Antibody mutations against NADH dehydrogenase subunit E

The target is bacterial NADH dehydrogenase subunit E: MNISVCIGSSCHLKGSYDIINVFKRMIAQNQLAEQVNLSASFCLGKCQQGVAVRIDDEIVTGVNPENAEEIFREKVMKELQ

The starting antibody Fv, with its heavy chain (HC) and light chain (LC) each numbered sequentially: VH: QVQLQQSGAEVKKPGSSVKVSCKASGGGFSDYVMSWVRQAPGQGLEWMGGISASSGTTNYAQKFQGRVTITADESTSTAYMELSSLRSEDTAVYYCAQASPRTLAFIYWGKGTLVTVSS VL: SYVLTQPPSASGTPGQRVAISCSGSNSNIGDADVHWYQQLPGAAPKLLIYSQNIRMSGVPDRFSGSNSGTSASLAISRLQSEDEADYYCAAYFPEELYAVFGGGTKVTVL

Computed backbone of the complex, before any changes:
């Protein structure tokens, strides 16, 4: 499973650094290092309501540090089951 | 996608000044620190300083303090770097780069401007 | 002034692993955000590794970054001819509010 967090455009001001750190922690705590590839993207073009995150073929908008763990649980961990 | 377009190559005499421009397209100009990084022939990268476009706050590497002035014009999405009292060792390619203000990751880079200082 | 030290060169044959260290002169590098840049011959640098170990999109998984409390490292596994480039670490020190580049490492593929 591939996760890419937008760090370009306005996303770096909307918490992309903190979101990356949440995802790093979730991957380590759940031993997902071999199942999840975490990367950064220059621009995903959908930063209007928060950070854009691509999870495989889906772009999830409105991500922020406060909801990042819930989004990871719903969109990543649930799909790996 | 942000694109950075820099002004053309310049040839300068010792003791003069040079002003290099960097125009950003693709939006978000005020969200970045516009930084300047130079590279002398055969040498490494050297951070010169940057400007926060939103606040106008500048920060300069100690080596260039007093010789460099970085400015920004939000209305044209253009940053400028002026280096004074030029010497032959200032011959270099001068890059602009837009940096994340939190991490100073240089996300977008210009193609560089060659400045040659010769008598 | 703050200095980041890299080896000036590194080399390997295709398929080998090459590692490039980046160490600070005066502070704990492990607290700094460390980024890695690749500069192909004749090109501007590009961001390769963001925040210690996060690959930029499109960067092959044979590139990896790591950070210890005293140094950072870039590793290139399964070395290929197109990896021949100059590699720079850069660190941001938030208390000093500035960035510094390492001296660069020329990677040669033999």
């Amino acid at each position: 499973m591939n996760i890419s967090v937008c760090i370009g455009s306005s996303c770096h001001l909307k918490g992309s650094y903190d979101i990356i750190n949440v995802f790093k922690r979730m991957i380590a705590q759940n031993q997902l290092a071999e199942q999840v590839n975490l990367s950064a993207s220059f621009c995903l073009g959908k930063c209007q309501q928060g950070v854009a995150v691509r999870i495989d073929d889906e772009i999830v908008t409105g991500v922020n540090p406060e909801n990042a763990e819930e989004i990871f649980r719903e969109k990543v961990m649930k799909e790996l089951q | 996608q942000v694109q950075l377009q820099q002004s053309g190559a310049e040839v300068k005499k010792p003791g003069s000044s040079v002003k290099v421009s960097c125009k950003a397209s693709g939006g978000g100009f005020s969200d970045y620190v516009m930084s300047w990084v130079r590279q002398a022939p055969g040498q490494g990268l050297e951070w010169m300083g940057g400007i926060s476009a939103s606040s106008g706050t500048t920060n300069y590497a100690q080596k260039f303090q007093g010789r460099v002035t970085i400015t920004a014009d939000e209305s044209t999405s253009t940053a400028y770097m002026e280096l004074s009292s030029l010497r032959s060792e200032d011959t270099a390619v001068y890059y602009c780069a837009q940096a994340s203000p939190r991490t100073l990751a240089f996300i977008y880079w210009g193609k560089g401007t060659l400045v040659t200082v010769s008598s | 002034s703050y200095v980041l030290t890299q080896p000036p060169s590194a080399s390997g044959t295709p398929g080998q692993r090459v590692a490039i260290s980046c160490s600070g002169s005066n502070s704990n590098i492990g607290d700094a955000d460390v980024h890695w840049y690749q500069q192909l011959p004749g090109a501007a640098p590009k961001l390769l590794i963001y925040s210690q170990n996060i690959r930029m999109s499109g960067v092959p998984d044979r590139f990896s970054g790591s950070n210890s409390g005293t140094s950072a490292s870039l590793a290139i596994s399964r070395l290929q001819s197109e990896d021949e480039a100059d590699y720079y670490c850069a660190a941001y020190f938030p208390e000093e509010l500035y960035a510094v580049f390492g001296g660069g490492t020329k990677v040669t593929v033999l």

All structures and effects described here come from computation, not from experiment.

Step 1. The variant combining LC aspartate 33 to glutamate and LC tyrosine 50 to phenylalanine shows poorer predicted binding. In the parent sequence, LC Asp33 hydrogen-bonds to target Tyr17, and LC Tyr50 rests against target Ile7 and Ile20. The variant has no reliable pose, leaving the cause open.

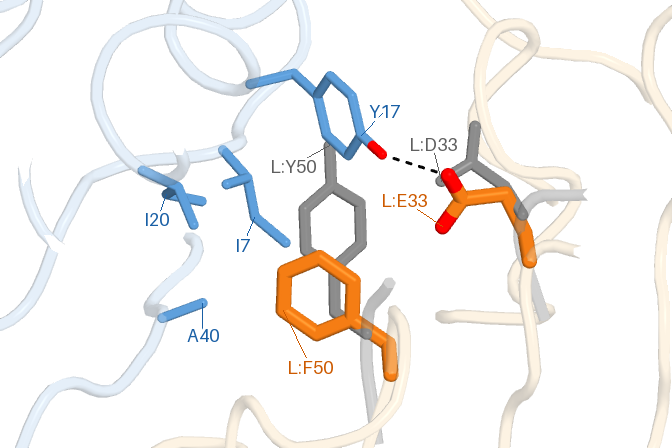
LC Asp33 to Glu and Tyr50 to Phe near target Ile7, Tyr17 and Ile20, with old side chains gray, new ones orange and the target blue. Only one of the repeated predictions is pictured each time, with dashes for its possible hydrogen bonds; the text goes by what most predictions agree on, which may be fewer bonds.

Step 2. With LC aspartate 33 to histidine and LC methionine 56 to isoleucine, the binder likely ranks far below the parent sequence. LC Met56 had touched target Ile7, Ala40, Ser41 and Phe42. The new complex cannot be modelled confidently, and neither mutation can be singled out.

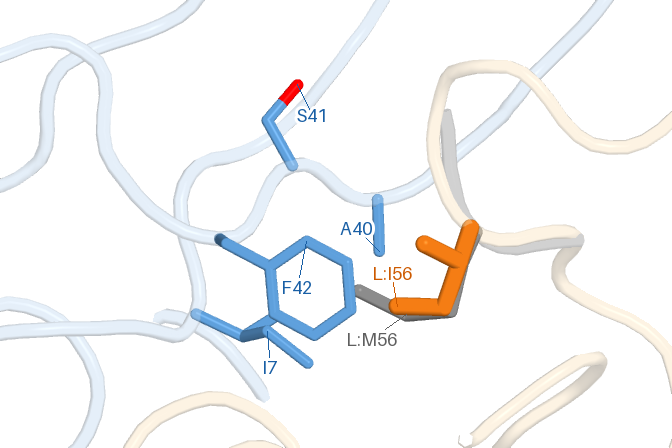
LC Met56 to Ile, overlaid on the earlier pose, near target Ile7, Ala40, Ser41 and Phe42.

Step 3. The LC isoleucine 54 to tyrosine variant is dropped, with much weaker predicted binding. LC Ile54 nestles between target helix residues Ile20 and Lys24 and strand residues Leu38 to Ala40. No dependable pose emerges, but an aromatic ring may be too bulky here.

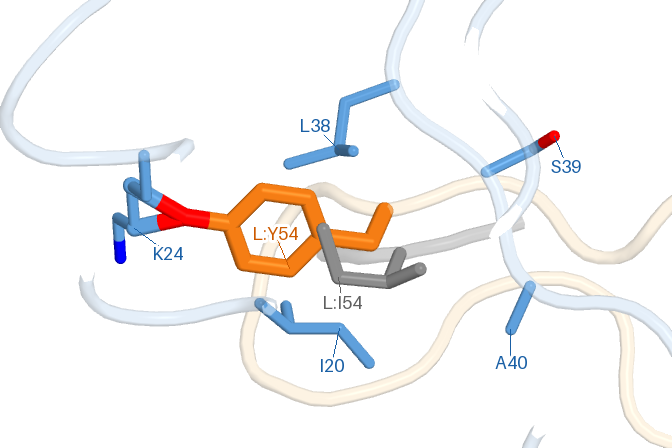
LC Ile54 to Tyr among target Ile20, Lys24, Leu38 and Ala40.

Step 4. Pairing LC aspartate 33 to glutamate with LC serine 57 to phenylalanine leaves predicted binding about unchanged. LC Glu33 keeps the hydrogen bond to target Tyr17. LC Phe57 still touches target Ser41 and bonds to Ala40 backbone to backbone, which needs no particular side chain. Glutamate's tolerance here casts suspicion on LC Phe50 in step 1.

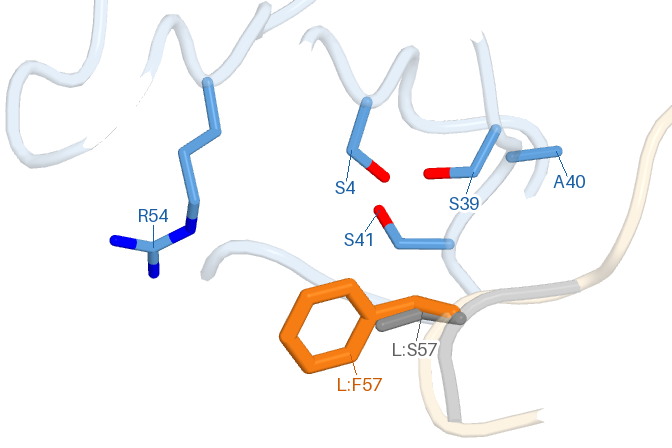
LC Ser57 to Phe near target Ser39, Ala40 and Ser41.

Step 5. With LC methionine 56 to leucine, the binder likely ranks alongside the parent sequence, which stays in place. Leucine keeps target Ala40 and Phe42 but loses Ile7 and Ser41, so methionine's longer reach seems dispensable.

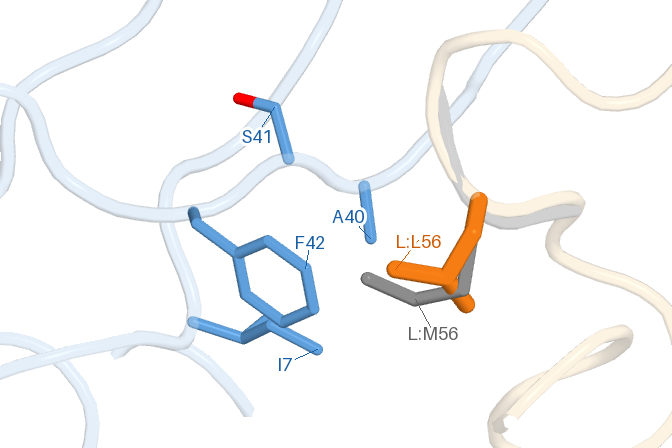
LC Met56 to Leu near target Ile7, Ala40, Ser41 and Phe42.

Step 6. The HC isoleucine 107 to leucine variant is a keeper, predicted to bind better, and becomes the parent sequence. Both residues lie against target Ile7 and Phe42, while LC Ser51 gains another hydrogen bond to target Lys24. Leucine branches farther from the backbone and may fit this hydrophobic patch more comfortably.

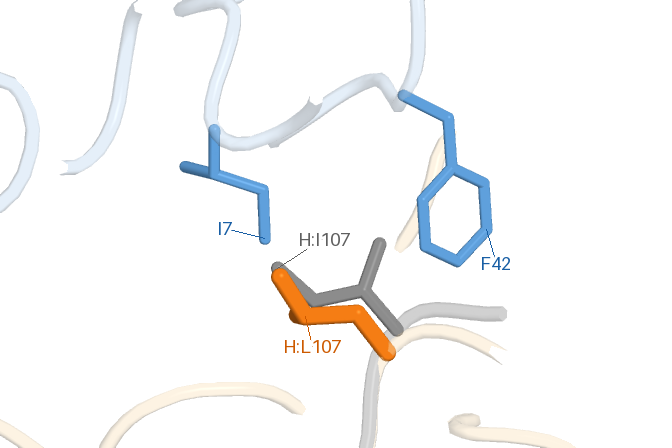
HC Ile107 to Leu beside target Ile7 and Phe42.

Step 7. The HC leucine 107 to methionine variant shows far poorer predicted binding. No trustworthy pose replaces leucine's packing on target Ile7 and Phe42. Methionine is also hydrophobic, so its longer, more flexible shape may be the problem.

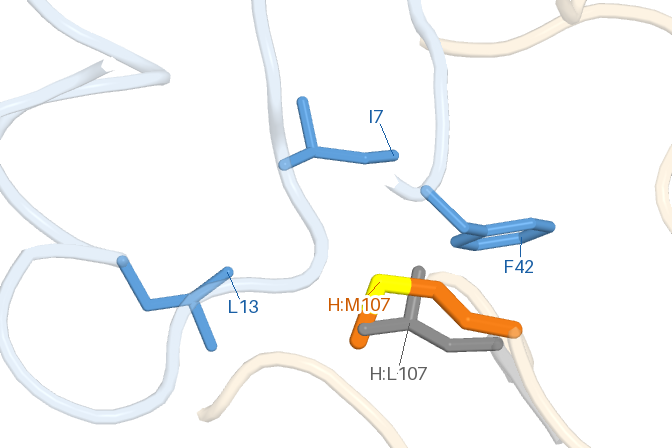
HC Leu107 to Met near target Ile7, Leu13 and Phe42.

Step 8. With HC serine 100 to threonine and HC leucine 107 to isoleucine, the binder likely ranks below the parent sequence. Threonine leans on target His12, which serine only grazed, but isoleucine keeps Phe42 and loses Ile7. Undoing step 6 plausibly explains the decline, though threonine's share is unknown.

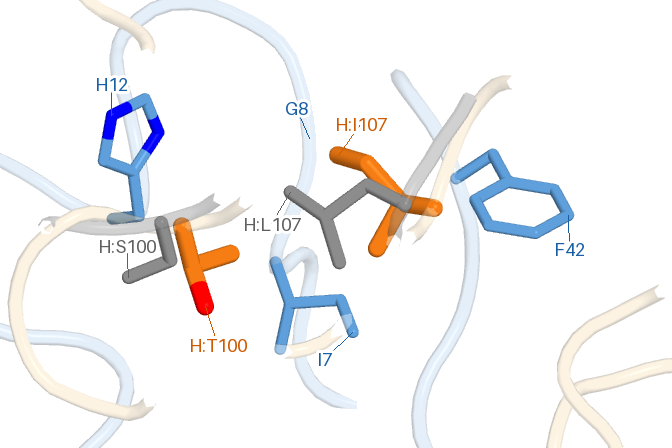
HC Leu107 to Ile and Ser100 to Thr near target Ile7, His12 and Phe42.

Step 9. The variant with HC tyrosine 108 to isoleucine and LC isoleucine 54 to methionine is dropped for weaker predicted binding. LC Met54 keeps isoleucine's partners. HC Ile108 still meets target Phe42 but cannot make tyrosine's hydrogen bond to the target Ser9 backbone, and LC Met56 loses target Ser41. Either mutation could contribute.

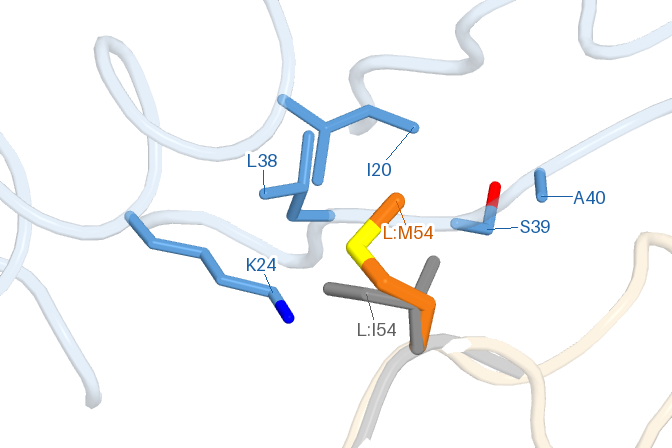
LC Ile54 to Met among target Ile20, Lys24, Leu38 and Ala40.

Step 10. The HC tyrosine 108 to serine variant shows poorer predicted binding. Serine hardly reaches target Phe42 and loses the bond to target Ser9. Together with step 9, this suggests that a hydroxyl or a hydrophobic side chain alone is a poor substitute for tyrosine.

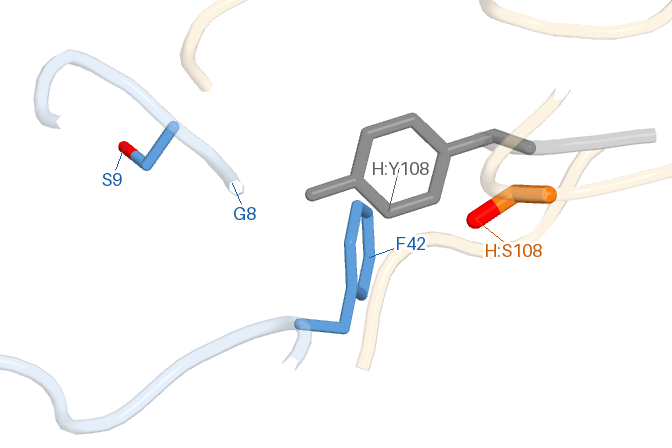
HC Tyr108 to Ser near target Gly8, Ser9 and Phe42.

Step 11. With LC isoleucine 54 to tyrosine, now on the HC Leu107 background, the binder likely ranks far below the parent sequence. Again no reliable pose appears, consistent with limited room between the target's helix and strand.

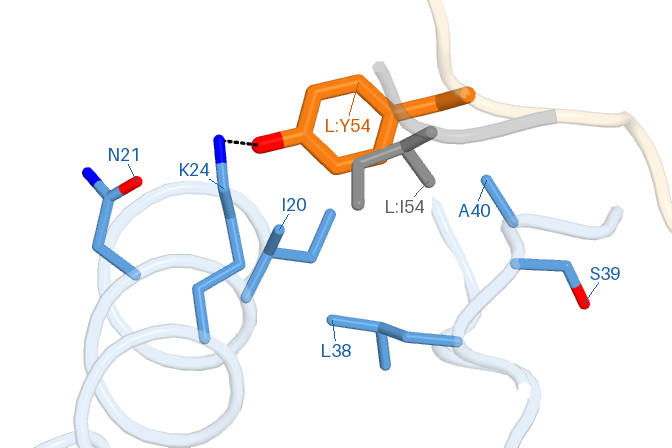
LC Ile54 to Tyr near target Ile20, Asn21, Lys24 and Leu38.

Step 12. The LC methionine 56 to isoleucine variant is predicted to bind better and becomes the parent sequence. Isoleucine retains only target Phe42, but framework residue LC Leu47 now reaches that ring too. A compact side chain may let the light chain settle around it. This points to LC His33 as the trouble in step 2, although the background differed.

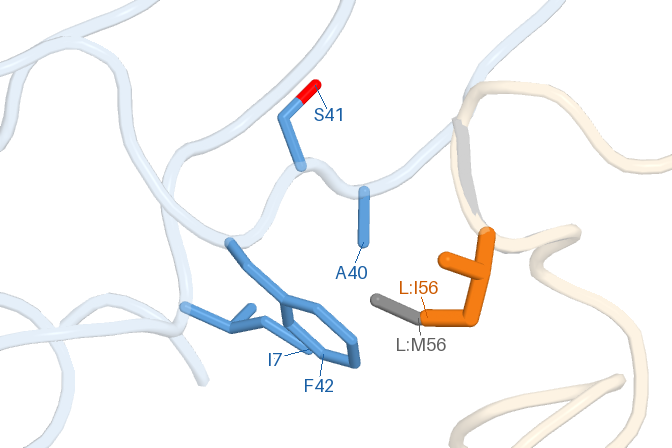
LC Met56 to Ile near target Ile7, Ala40, Ser41 and Phe42.

Step 13. The HC leucine 107 to arginine variant shows far poorer predicted binding. Its pose is uncertain, but a long, charged side chain is probably ill suited to the nonpolar surface of target Ile7 and Phe42.

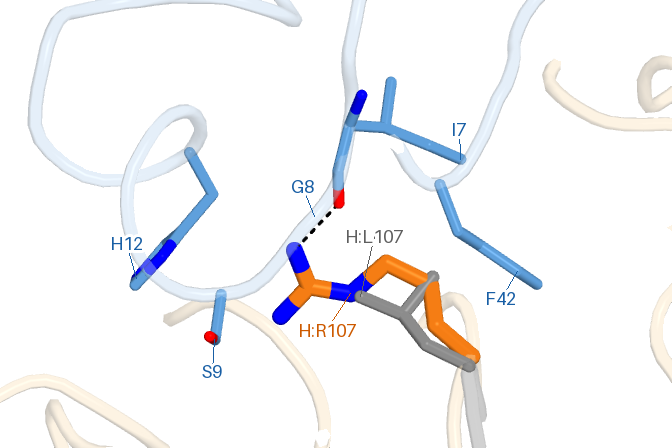
HC Leu107 to Arg near target Ile7, His12 and Phe42.

Step 14. With HC tyrosine 32 to threonine, the binder likely ranks far below the parent sequence. Tyrosine covers target Ser9 and His12 and hydrogen-bonds to the Ser9 backbone, whereas threonine just brushes Ser9. New hydrogen bonds from HC Gln98 to target Ser9 and from LC Tyr50 to target His12 apparently cannot replace the ring.

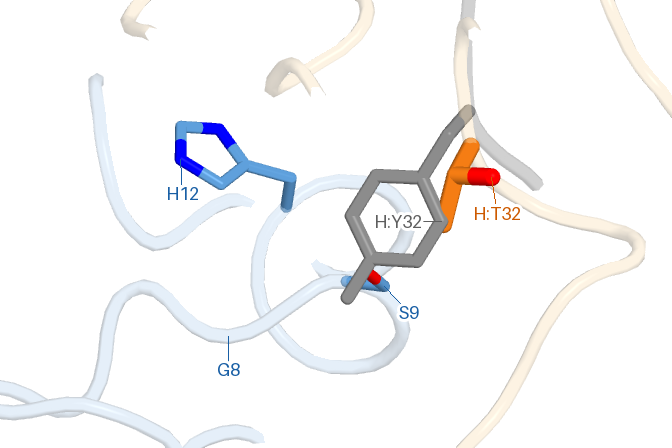
HC Tyr32 to Thr near target Gly8, Ser9 and His12.

Step 15. The variant with LC serine 51 to phenylalanine and LC isoleucine 54 to valine is dropped, with weaker binding expected. Phenylalanine spreads over target Tyr17, Ile20, Asn21 and Lys24 but gives up serine's side-chain bond to Lys24, which LC Gln52 now hydrogen-bonds. Valine keeps the target strand yet falls short of Ile20 and Lys24. The added contacts seem not to offset the losses, though the mutations cannot be separated.

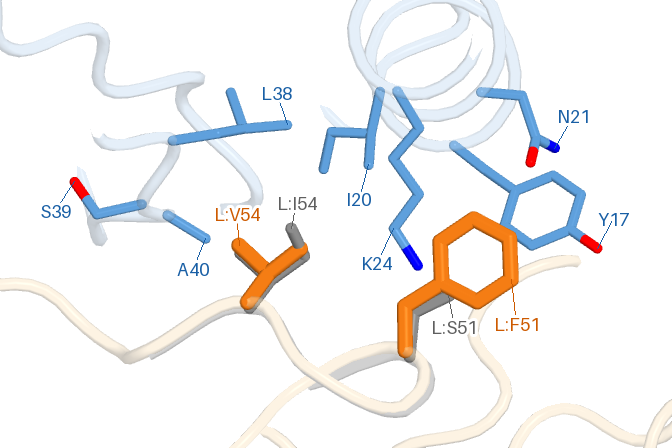
LC Ile54 to Val and Ser51 to Phe near target Tyr17, Ile20, Lys24 and Leu38.

Step 16. The LC arginine 55 to glutamine variant shows poorer predicted binding. The backbone pairing with target Ala40 survives, but the hydrogen bond to target Asn37 disappears, perhaps because glutamine is too short.

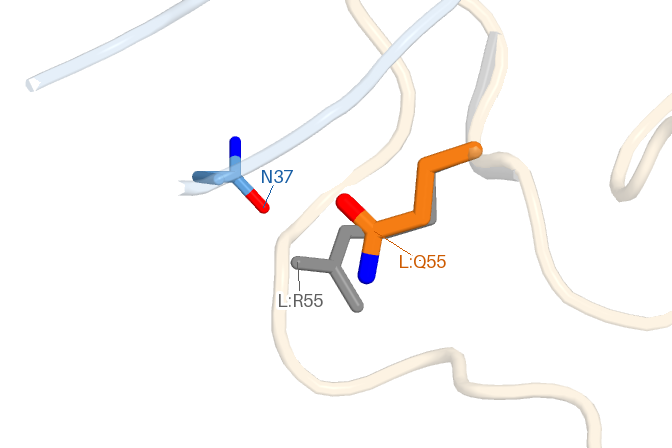
LC Arg55 to Gln beside target Asn37.

Step 17. With HC serine 100 to leucine and LC asparagine 53 to aspartate, the binder likely ranks above the parent sequence, and both mutations are kept. Leucine adds target Ile7 to serine's contact with His12, and aspartate turns a hydrogen bond with target Lys24 into a salt bridge. HC Arg102 also gains packing and a backbone hydrogen bond with target His12, and HC Asp31 now rests on target Ser9. Both mutations make chemical sense, but their contributions are not isolated.

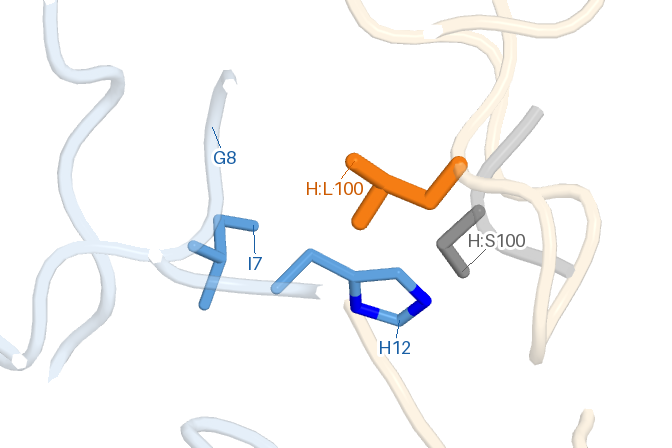
HC Ser100 to Leu near target Ile7, Gly8 and His12.

The best design carries HC Leu100, HC Leu107, LC Asp53 and LC Ile56. It has a confidently modelled interface and is predicted to bind far better than the start: VH: QVQLQQSGAEVKKPGSSVKVSCKASGGGFSDYVMSWVRQAPGQGLEWMGGISASSGTTNYAQKFQGRVTITADESTSTAYMELSSLRSEDTAVYYCAQALPRTLAFLYWGKGTLVTVSS VL: SYVLTQPPSASGTPGQRVAISCSGSNSNIGDADVHWYQQLPGAAPKLLIYSQDIRISGVPDRFSGSNSGTSASLAISRLQSEDEADYYCAAYFPEELYAVFGGGTKVTVL

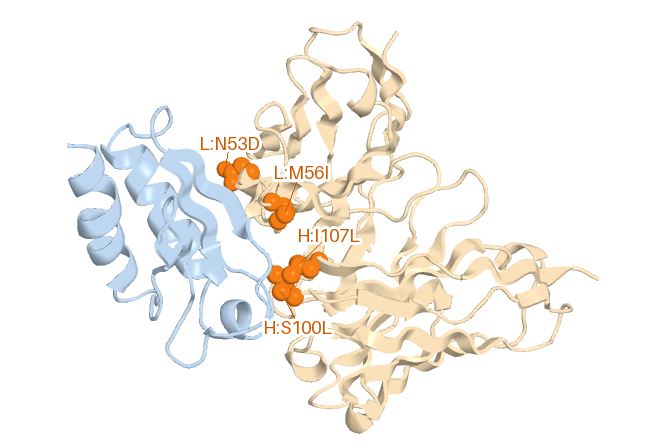
The final complex, with the target pale blue, the binder pale orange and the mutated side chains as orange spheres.

For this target, the predictions favor branched hydrophobic side chains around its Ile7 and Phe42: leucine at HC 107, isoleucine at LC 56 and, as part of a pair of mutations, leucine at HC 100. They also favor isoleucine at LC 54, spanning the target's helix and strand. Tyrosine is preferred at HC 32, against target Ser9, and at HC 108, although the latter retains only its Phe42 contact in the final model.

Polar partners surround this core. LC Asp53 pairs with target Lys24, HC Arg102 with target Asp18, LC Asp33 with target Tyr17 and LC Arg55 with target Asn37. The backbones of LC 55 and 57 hold target Ala40, and the side chain at LC 57 appears freer to vary.

The predictions argue against tyrosine at LC 54, methionine or arginine at HC 107, small replacements for the two HC tyrosines, and glutamine at LC 55. Histidine at LC 33 and phenylalanine at LC 50 are suspect on less direct evidence. Throughout, a well-fitting shape seems to matter more than touching additional residues.